Client: How can a binder cover exposed aromatic and aliphatic side chains while accommodating the charges around them? That is the problem at this largely helical site on a DUF2285 domain-containing protein from Mesorhizobium.

Target sequence: MDAPPPDEEMWIDSEAPDLAEVTPYDEAHFPTYAVLLFAEAKGVDWRKVARALLNIDPERQPERARRAWASHLARARWLATSGYGELRSDLLQ

Starting minibinder, with 64 residues and two helices: MSDEELVRAALRAFQTEGAGIIARARRGLREAERTAPDPKKKKREVMAESFQETVRFIARKFNQ

The predicted pose of the binder on its target:
Amino acid sequence: MDAPPPDEEMWIDSEAPDLAEVTPYDEAHFPTYAVLLFAEAKGVDWRKVARALLNIDPERQPERARRAWASHLARARWLATSGYGELRSDLLQ
Amino acid sequence: MSDEELVRAALRAFQTEGAGIIARARRGLREAERTAPDPKKKKREVMAESFQETVRFIARKFNQ
């Protein structure tokens, strides 16, 4: 049985890297993306990020939490590098 | 402070002390939609610029 998502944008946003347009989802989650990059630069454990920022319990739903964290982080990196290529390395210091 | 508290504090600081960045970004997106010759391209530029500004704001706030 497939796990139906309550919100497709939150559950399986991993397809976003091939879409080269800013979506309404991205506009709404602008602060979330910024904090994801900050937490990565600080070395915060992804489980803690998923719980604190994405509101997914990594103990009850570890695979969902991992997917949400990974897909949103990849999207944030894409947004950070759009237009200037390698600027992300400076921002992630 | 715990790592979870740090993450929540960063979000809160951005939503409060960085609210001007958020407001300018949203205004720029609305202007792009209404008046830009190529709204999708302009929205991409607005998001990229605002996002870099946001990351710098958070880094300065928490990496001092």
């Amino acid at each position: 049985m497939d796990a139906p998502p309550p919100d497709e944008e939150m559950w399986i946003d991993s397809e976003a890297p091939d879409l080269a347009e800013v979506t309404p989802y991205d506009e709404a989650h602008f602060p979330t993306y910024a904090v994801l990059l900050f937490a990565e630069a600080k070395g915060v454990d992804w489980r803690k990020v998923a719980r604190a920022l994405l509101n997914i319990d990594p103990e009850r739903q570890p695979e969902r939490a991992r997917r949400a964290w990974a897909s949103h982080l990849a999207r944030a990196r894409w947004l950070a590098t759009s237009g200037y290529g390698e600027l992300r390395s400076d921002l992630l210091q | 402070m715990s790592d979870e508290e740090l993450v929540r504090a960063a979000l809160r600081a951005f939503q409060t002390e960085g609210a001007g960045i958020i407001a300018r970004a949203r205004r720029g997106l609305r202007e792009a939609e209404r008046t830009a010759p190529d709204p999708k391209k302009k929205k991409r530029e607005v998001m990229a610029e605002s996002f870099q500004e946001t990351v710098r704001f958070i880094a300065r706030k928490f990496n001092q």

Consultant: The structures and effects all come from computer prediction, with nothing measured in a lab. Each mutant is built on and compared with the best design so far, the reference, and its replacements carry forward only if it does better. Replaced residues always belong to the binder, and their contact partners to the target.

Client: Take D3E, R8W and L11V. Asp3 forms a salt bridge with target Lys48, Arg8 touches Ala52, and Leu11 lies against Pro31, Val35 and Leu53.

Consultant: Predicted affinity falls. Glu3 keeps the bridge and Trp8 still meets Ala52, but Val11 hardly reaches Val35 and Leu53. The shorter side chain may be the cost, though it is not tested alone.

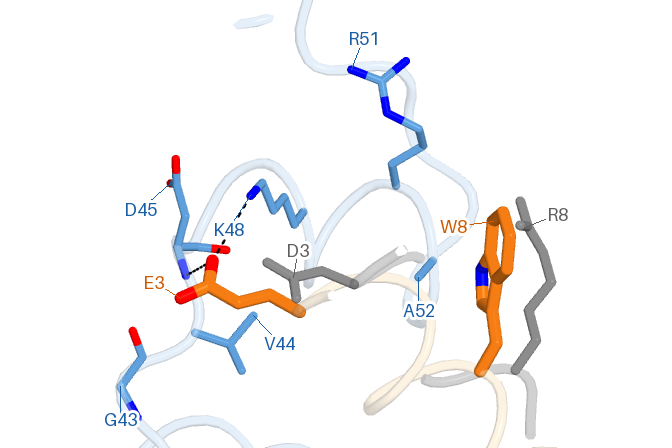
D3E and R8W near target Lys48 and Ala52, with old side chains gray, new ones orange and target residues blue. In every panel, a dashed line is a polar contact in that particular model; the text goes by what most predictions agree on, which may be fewer bonds.

Client: What about I58L? Ile58, on the second helix, rests against target Phe38.

Consultant: Predicted affinity rises, making this the reference. Leu58 keeps that contact, while binder Phe14 gains target Ala34 and binder Met47 gains target Leu79. Moving the side chain's branch away from the backbone probably lets the helices settle better.

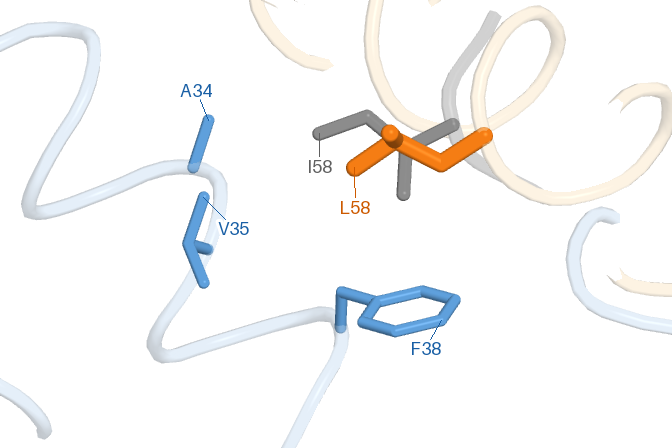
I58L beside target Ala34, Val35 and Phe38.

Client: And L6I, M47F and F62E? Leu6 and Phe62 both touch target Phe38, while Met47 meets Val22, Phe30 and Leu79.

Consultant: There is a large fall in predicted affinity. Ile6 only grazes Phe38, and Glu62 leaves it for a salt bridge with Lys42. Phe47 keeps the old partners, so I suspect the uncovering of Phe38, which an exposed charge pair is unlikely to repay.

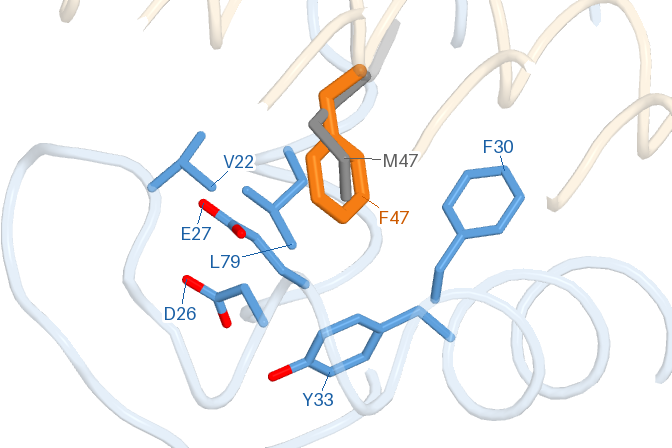
M47F among target Val22, Phe30 and Leu79.

Client: Consider F14M with F51L. Phe14 touches target Phe30, Pro31 and Ala34; Phe51 sits among Phe30, Tyr33, Ala34, Leu37, Leu79 and Ala80.

Consultant: The pair raises predicted affinity and joins the reference. Met14 retains only Pro31, and Leu51 keeps everything except Leu37. Binder Met47, Thr54 and Val55 gain contacts, so removing the rigid rings may let neighbours fit closer. Neither replacement can take sole credit.

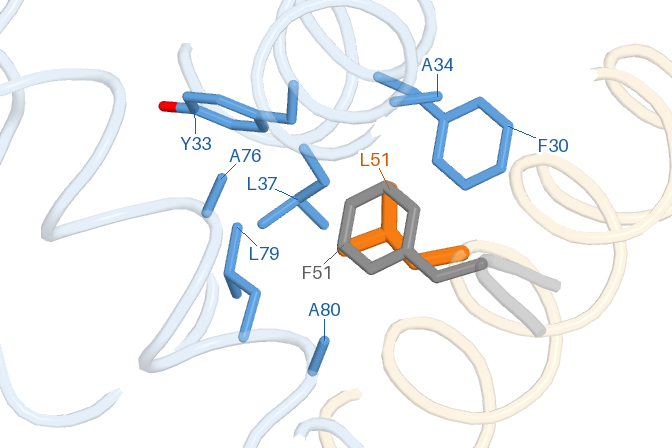
F51L among target Phe30, Tyr33, Leu37 and Leu79.

Client: How do R30K, T54Y and A59L fare? Binder Arg30 has no steady partner, Thr54 touches target Phe30 and Ala34, and Ala59 touches Leu91.

Consultant: They lower predicted affinity. Lys30 stays free, Tyr54 keeps the same partners, and Leu59 meets Phe38 instead. Added bulk might disturb the fit, but the contacts show no clear cause.

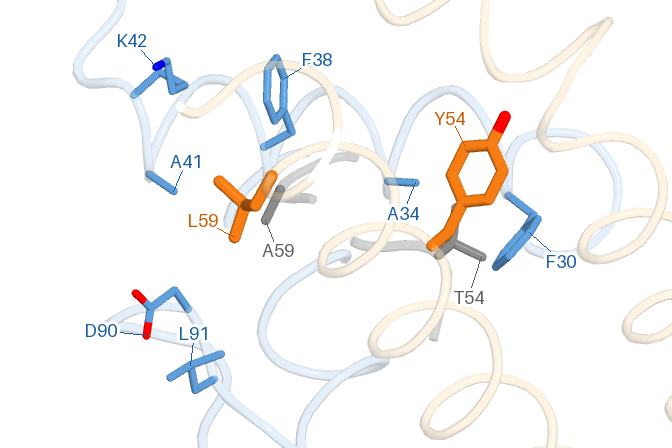
A59L and T54Y with target Phe30, Ala34, Phe38 and Leu91.

Client: What does L11K do? Leu11 now contacts target Val35 and Leu53.

Consultant: Predicted affinity holds about level. Lys11 loses Val35 but keeps Leu53, perhaps because its long hydrocarbon stem partly stands in for leucine.

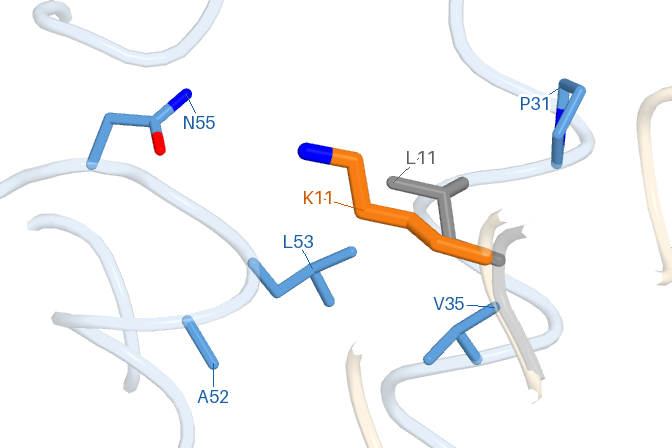
L11K near target Val35 and Leu53.

Client: And V7A, where Val7 nestles against target Ala52 and Leu53?

Consultant: Here predicted affinity falls. Ala7 scarcely reaches either, and binder Asp3 loses its bridge to target Lys48. A lone methyl group seems too small to seat this end of the first helix.

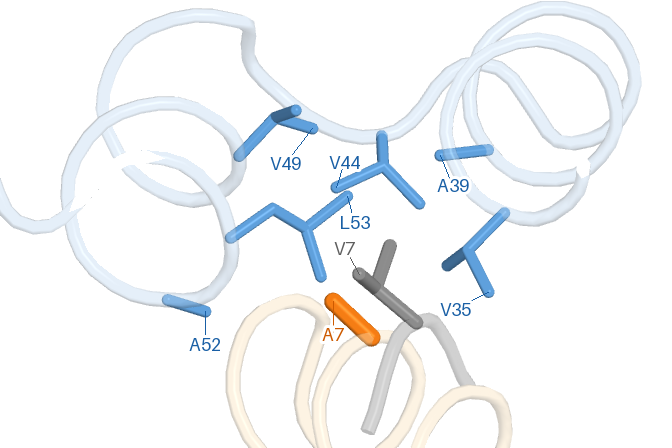
V7A facing target Val35, Ala52 and Leu53.

Client: Suppose we combine L29F, M47F and V55L. Leu29 touches target Glu27, Met47 lies by Phe30 and Leu79, and Val55 reaches Ala34, Leu37, Phe38, Leu87 and Leu91.

Consultant: Little changes in predicted affinity. Phe29 keeps Glu27, Phe47 adds Tyr33, and Leu55 retains only Leu37 and Phe38. Gains and losses may cancel, and M47F now looks a less likely cause of the earlier large fall.

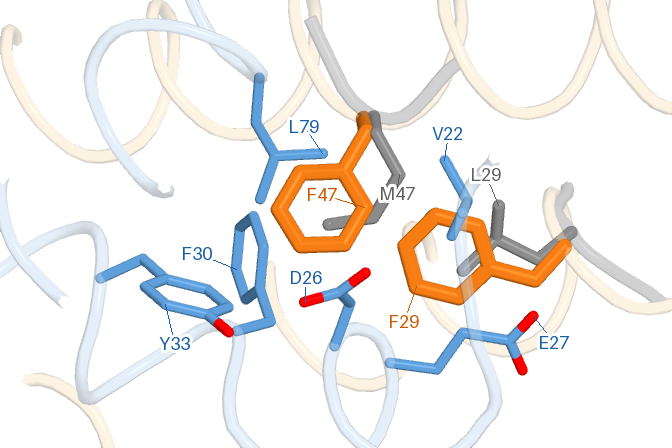
M47F and L29F with target Glu27, Phe30 and Tyr33.

Client: What of E4P, K43M and N63T? Glu4 pairs with target Arg51, Lys43 pairs with Glu27, and Asn63 hydrogen-bonds to Lys42.

Consultant: Predicted affinity is about the same. All those polar links disappear, though Pro4 still touches Lys48 and Met43 touches Val22. Competition from water may make such links worth little.

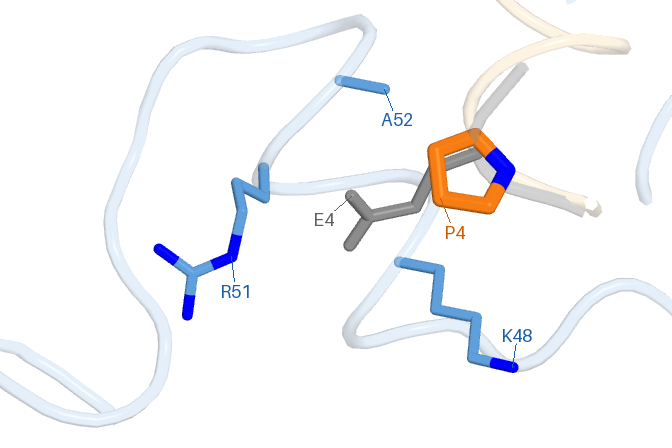
E4P near target Lys48, Arg51 and Ala52.

Client: Then M14F with A25G? Met14 contacts target Pro31, and Ala25 contacts Phe30.

Consultant: This mutant roughly matches the reference in predicted affinity. Phe14 adds Ala34 and Val35, while Gly25 nearly loses Phe30, so the effects could offset each other.

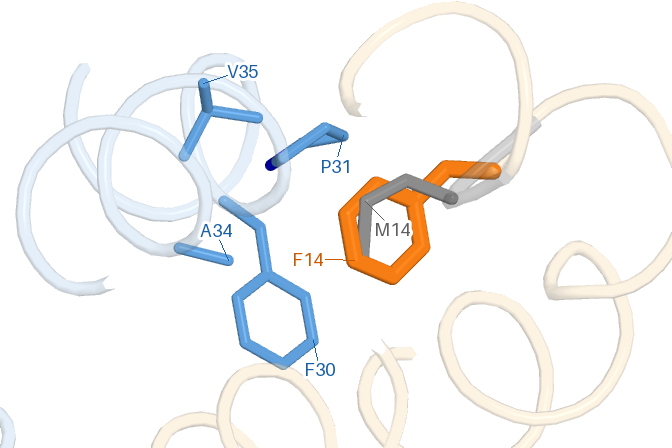
M14F beside target Pro31, Ala34 and Val35.

Client: Binder Arg26 only brushes target Glu27, Ala28 and Pro31. What happens with R26L?

Consultant: Predicted affinity hardly moves. Leu26 rests against Glu27, a charged partner that probably offers little reward for a nonpolar side chain.

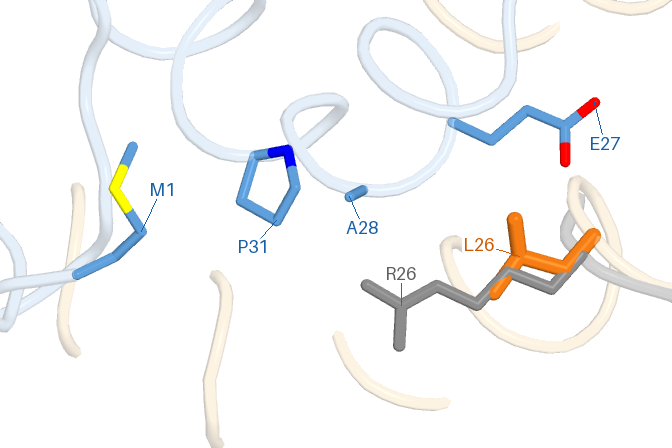
R26L near target Glu27, Ala28 and Pro31.

Client: How about L6F and R8K? Leu6 lies on target Phe38, and Arg8 on Ala52.

Consultant: A fall in predicted affinity follows. Phe6 touches Phe38, Lys42 and Val44, and Lys8 keeps Ala52, but binder Thr54 loses target Phe30. That loss also occurs in a neutral mutant, so the contacts leave this result unexplained.

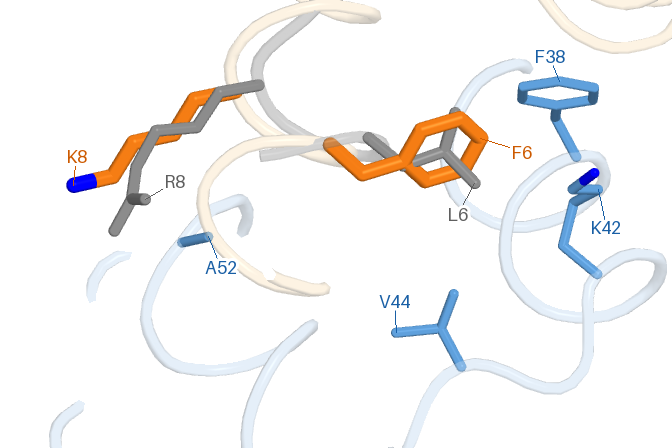
L6F and R8K with target Phe38, Lys42, Val44 and Ala52.

Client: Take K43R, Q52L and R56E. Lys43 bridges to target Glu27, Gln52 touches Leu87, and Arg56 skims Leu87 and Asp90.

Consultant: They leave predicted affinity essentially unchanged. Arg43 preserves the bridge, Leu52 shifts to Arg88 and Leu92, and Glu56 grazes Leu91. This end of the target appears undemanding.

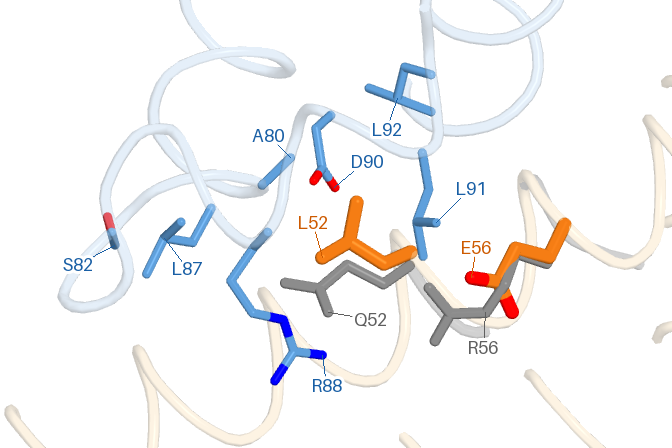
Q52L and R56E near target Leu87, Arg88, Leu91 and Leu92.

Client: And A25M, R44I and L58Y? Ala25 touches target Phe30, binder Arg44 hydrogen-bonds to Thr81 and the Trp78 backbone, and Leu58 meets Val35 and Phe38.

Consultant: Predicted affinity rises, and all three enter the reference. Met25 spans Glu27 and Phe30, Ile44 lies against Trp78 and Ser82, and Tyr58 covers Ala34 and Phe38. Binder Ile21 also reaches Phe30. Better coverage of the target's aromatic rings plausibly outweighs the lost hydrogen bonds, though the contributions cannot be separated.

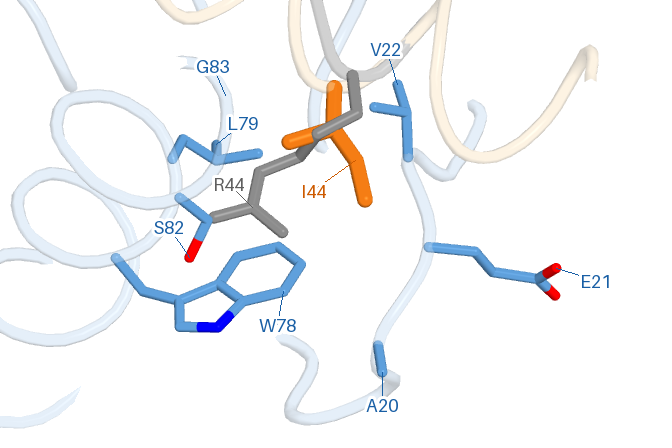
R44I beside target Val22, Trp78 and Ser82.

Client: What follows from I44T and M47I? Ile44 touches target Trp78 and Ser82; Met47 touches Val22, Asp26, Phe30 and Leu79.

Consultant: Predicted affinity stays roughly steady. Thr44 makes only glancing contacts, and Ile47 keeps all but Asp26. Close packing at binder position 44 therefore seems dispensable.

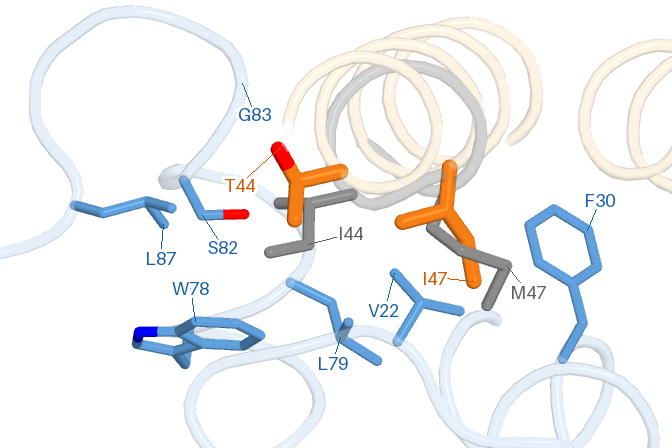
M47I and I44T with target Val22, Phe30, Trp78 and Leu79.

Client: Consider A10F with E45S. Ala10 faces target Val35 and Phe38, and Glu45 touches Gly83.

Consultant: Predicted affinity falls sharply. The binder cannot be placed reliably, so its new contacts are unknown. My inference is that a phenyl ring cannot fit where alanine sits, although E45S may contribute.

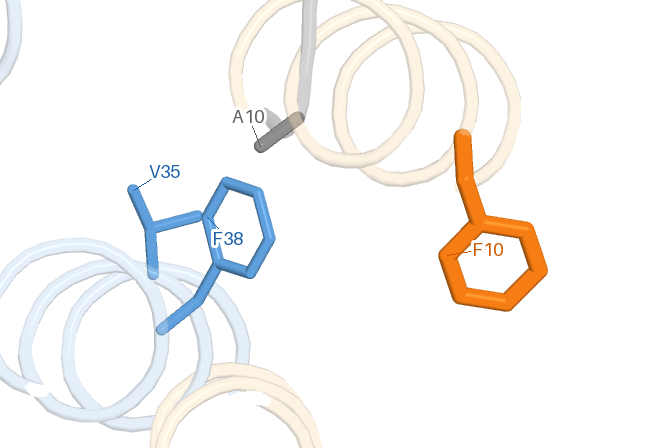
A10F overlaid on the reference's pose, beside target Val35 and Phe38.

Client: What about L51W? Leu51 sits among target Phe30, Tyr33, Ala34, Leu79 and Ala80.

Consultant: There is no clear shift in predicted affinity. Trp51 touches Ala34, Leu37 and Ala80, while target Phe30 trades binder Ile21 and Ile22 for Met14. The interface apparently rearranges around the ring without benefit.

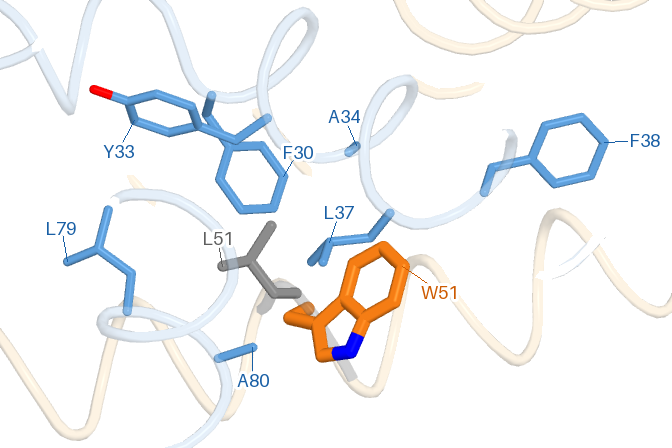
L51W among target Phe30, Ala34, Leu37 and Ala80.

Client: And M14I with K40G? Met14 touches target Pro31, and Lys40 forms a salt bridge with Glu21.

Consultant: Predicted affinity remains comparable. Ile14 keeps Pro31, while Gly40 has no lasting contact, suggesting another salt bridge of little net value.

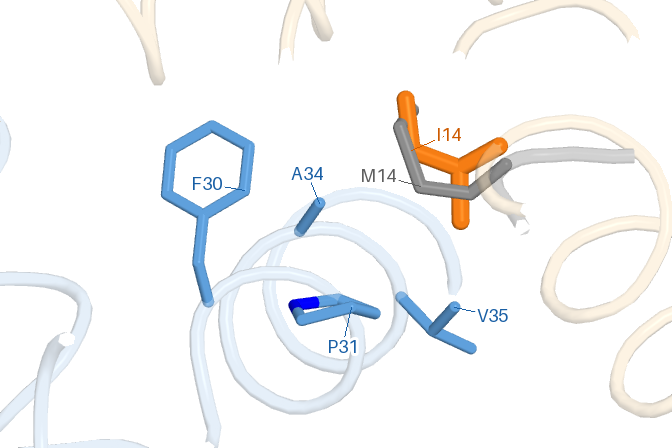
M14I near target Phe30 and Pro31.

Client: What does M14Y do, starting from that same contact with target Pro31?

Consultant: It brings a steep fall in predicted affinity. Tyr14 touches Phe30 and Pro31, but binder Met25 loses target Glu27, binder Arg26 loses its bridge to Glu27, and binder Met47 loses target Leu79. Phenylalanine is tolerated here alongside A25G, so the hydroxyl may be hard to accommodate, or the ring may be crowded now that position 25 holds methionine.

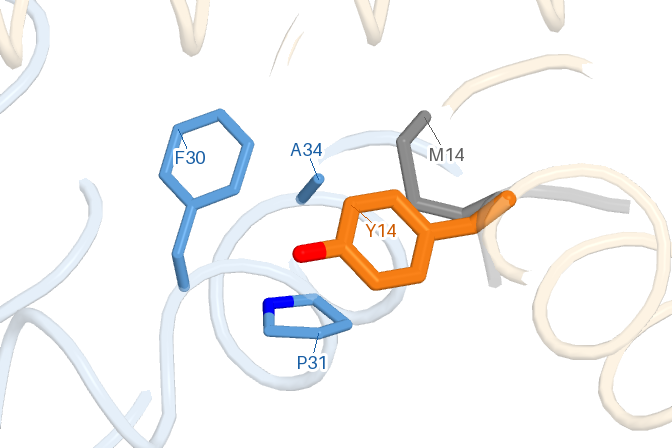
M14Y beside target Phe30, Pro31 and Ala34.

Client: Which design is best overall?

Consultant: The one carrying F14M, A25M, R44I, F51L and I58Y, with position 58 reached by way of leucine. Its predicted affinity is far above the start's, and its interface is modelled with confidence.

Its sequence: MSDEELVRAALRAMQTEGAGIIARMRRGLREAERTAPDPKKKKIEVMAESLQETVRFYARKFNQ

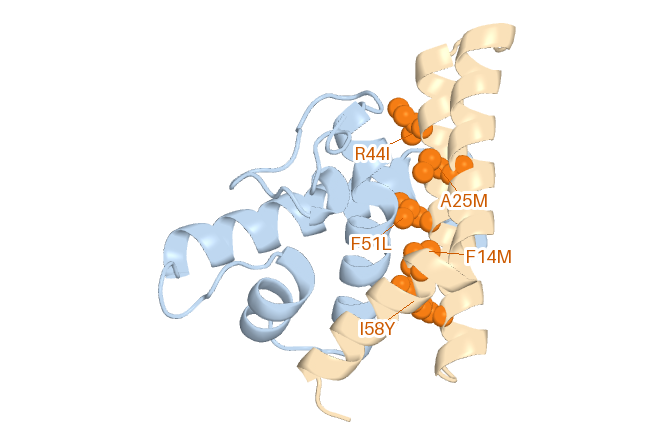
The whole final complex, with the target pale blue, the binder pale orange and side chains that differ from the start as orange spheres.

Client: So what does this target want from a binder?

Consultant: The predictions favor nonpolar coverage of target Phe30 and Phe38. Binder Ile21, Ile22, Met25, Met47 and Leu51 surround the first, and Leu6, Ala10, Tyr58 and Phe62 surround the second. Binder positions 47 and 51 accept several hydrophobic shapes, while leucine at 6 and phenylalanine at 62 look safest, judging from combined replacements.

Along the first helix, the predictions favor valine over alanine at 7, against target Ala52 and Leu53, probably a small residue at 10, enough reach at 11, and methionine or isoleucine at 14. Several peripheral salt bridges appear optional.

They argue most directly against tyrosine at binder position 14 and alanine at 7. Less certainly, they warn against bulk at 10, enlarging 54 and 59 together, and giving up coverage of target Phe38 for a charge pair.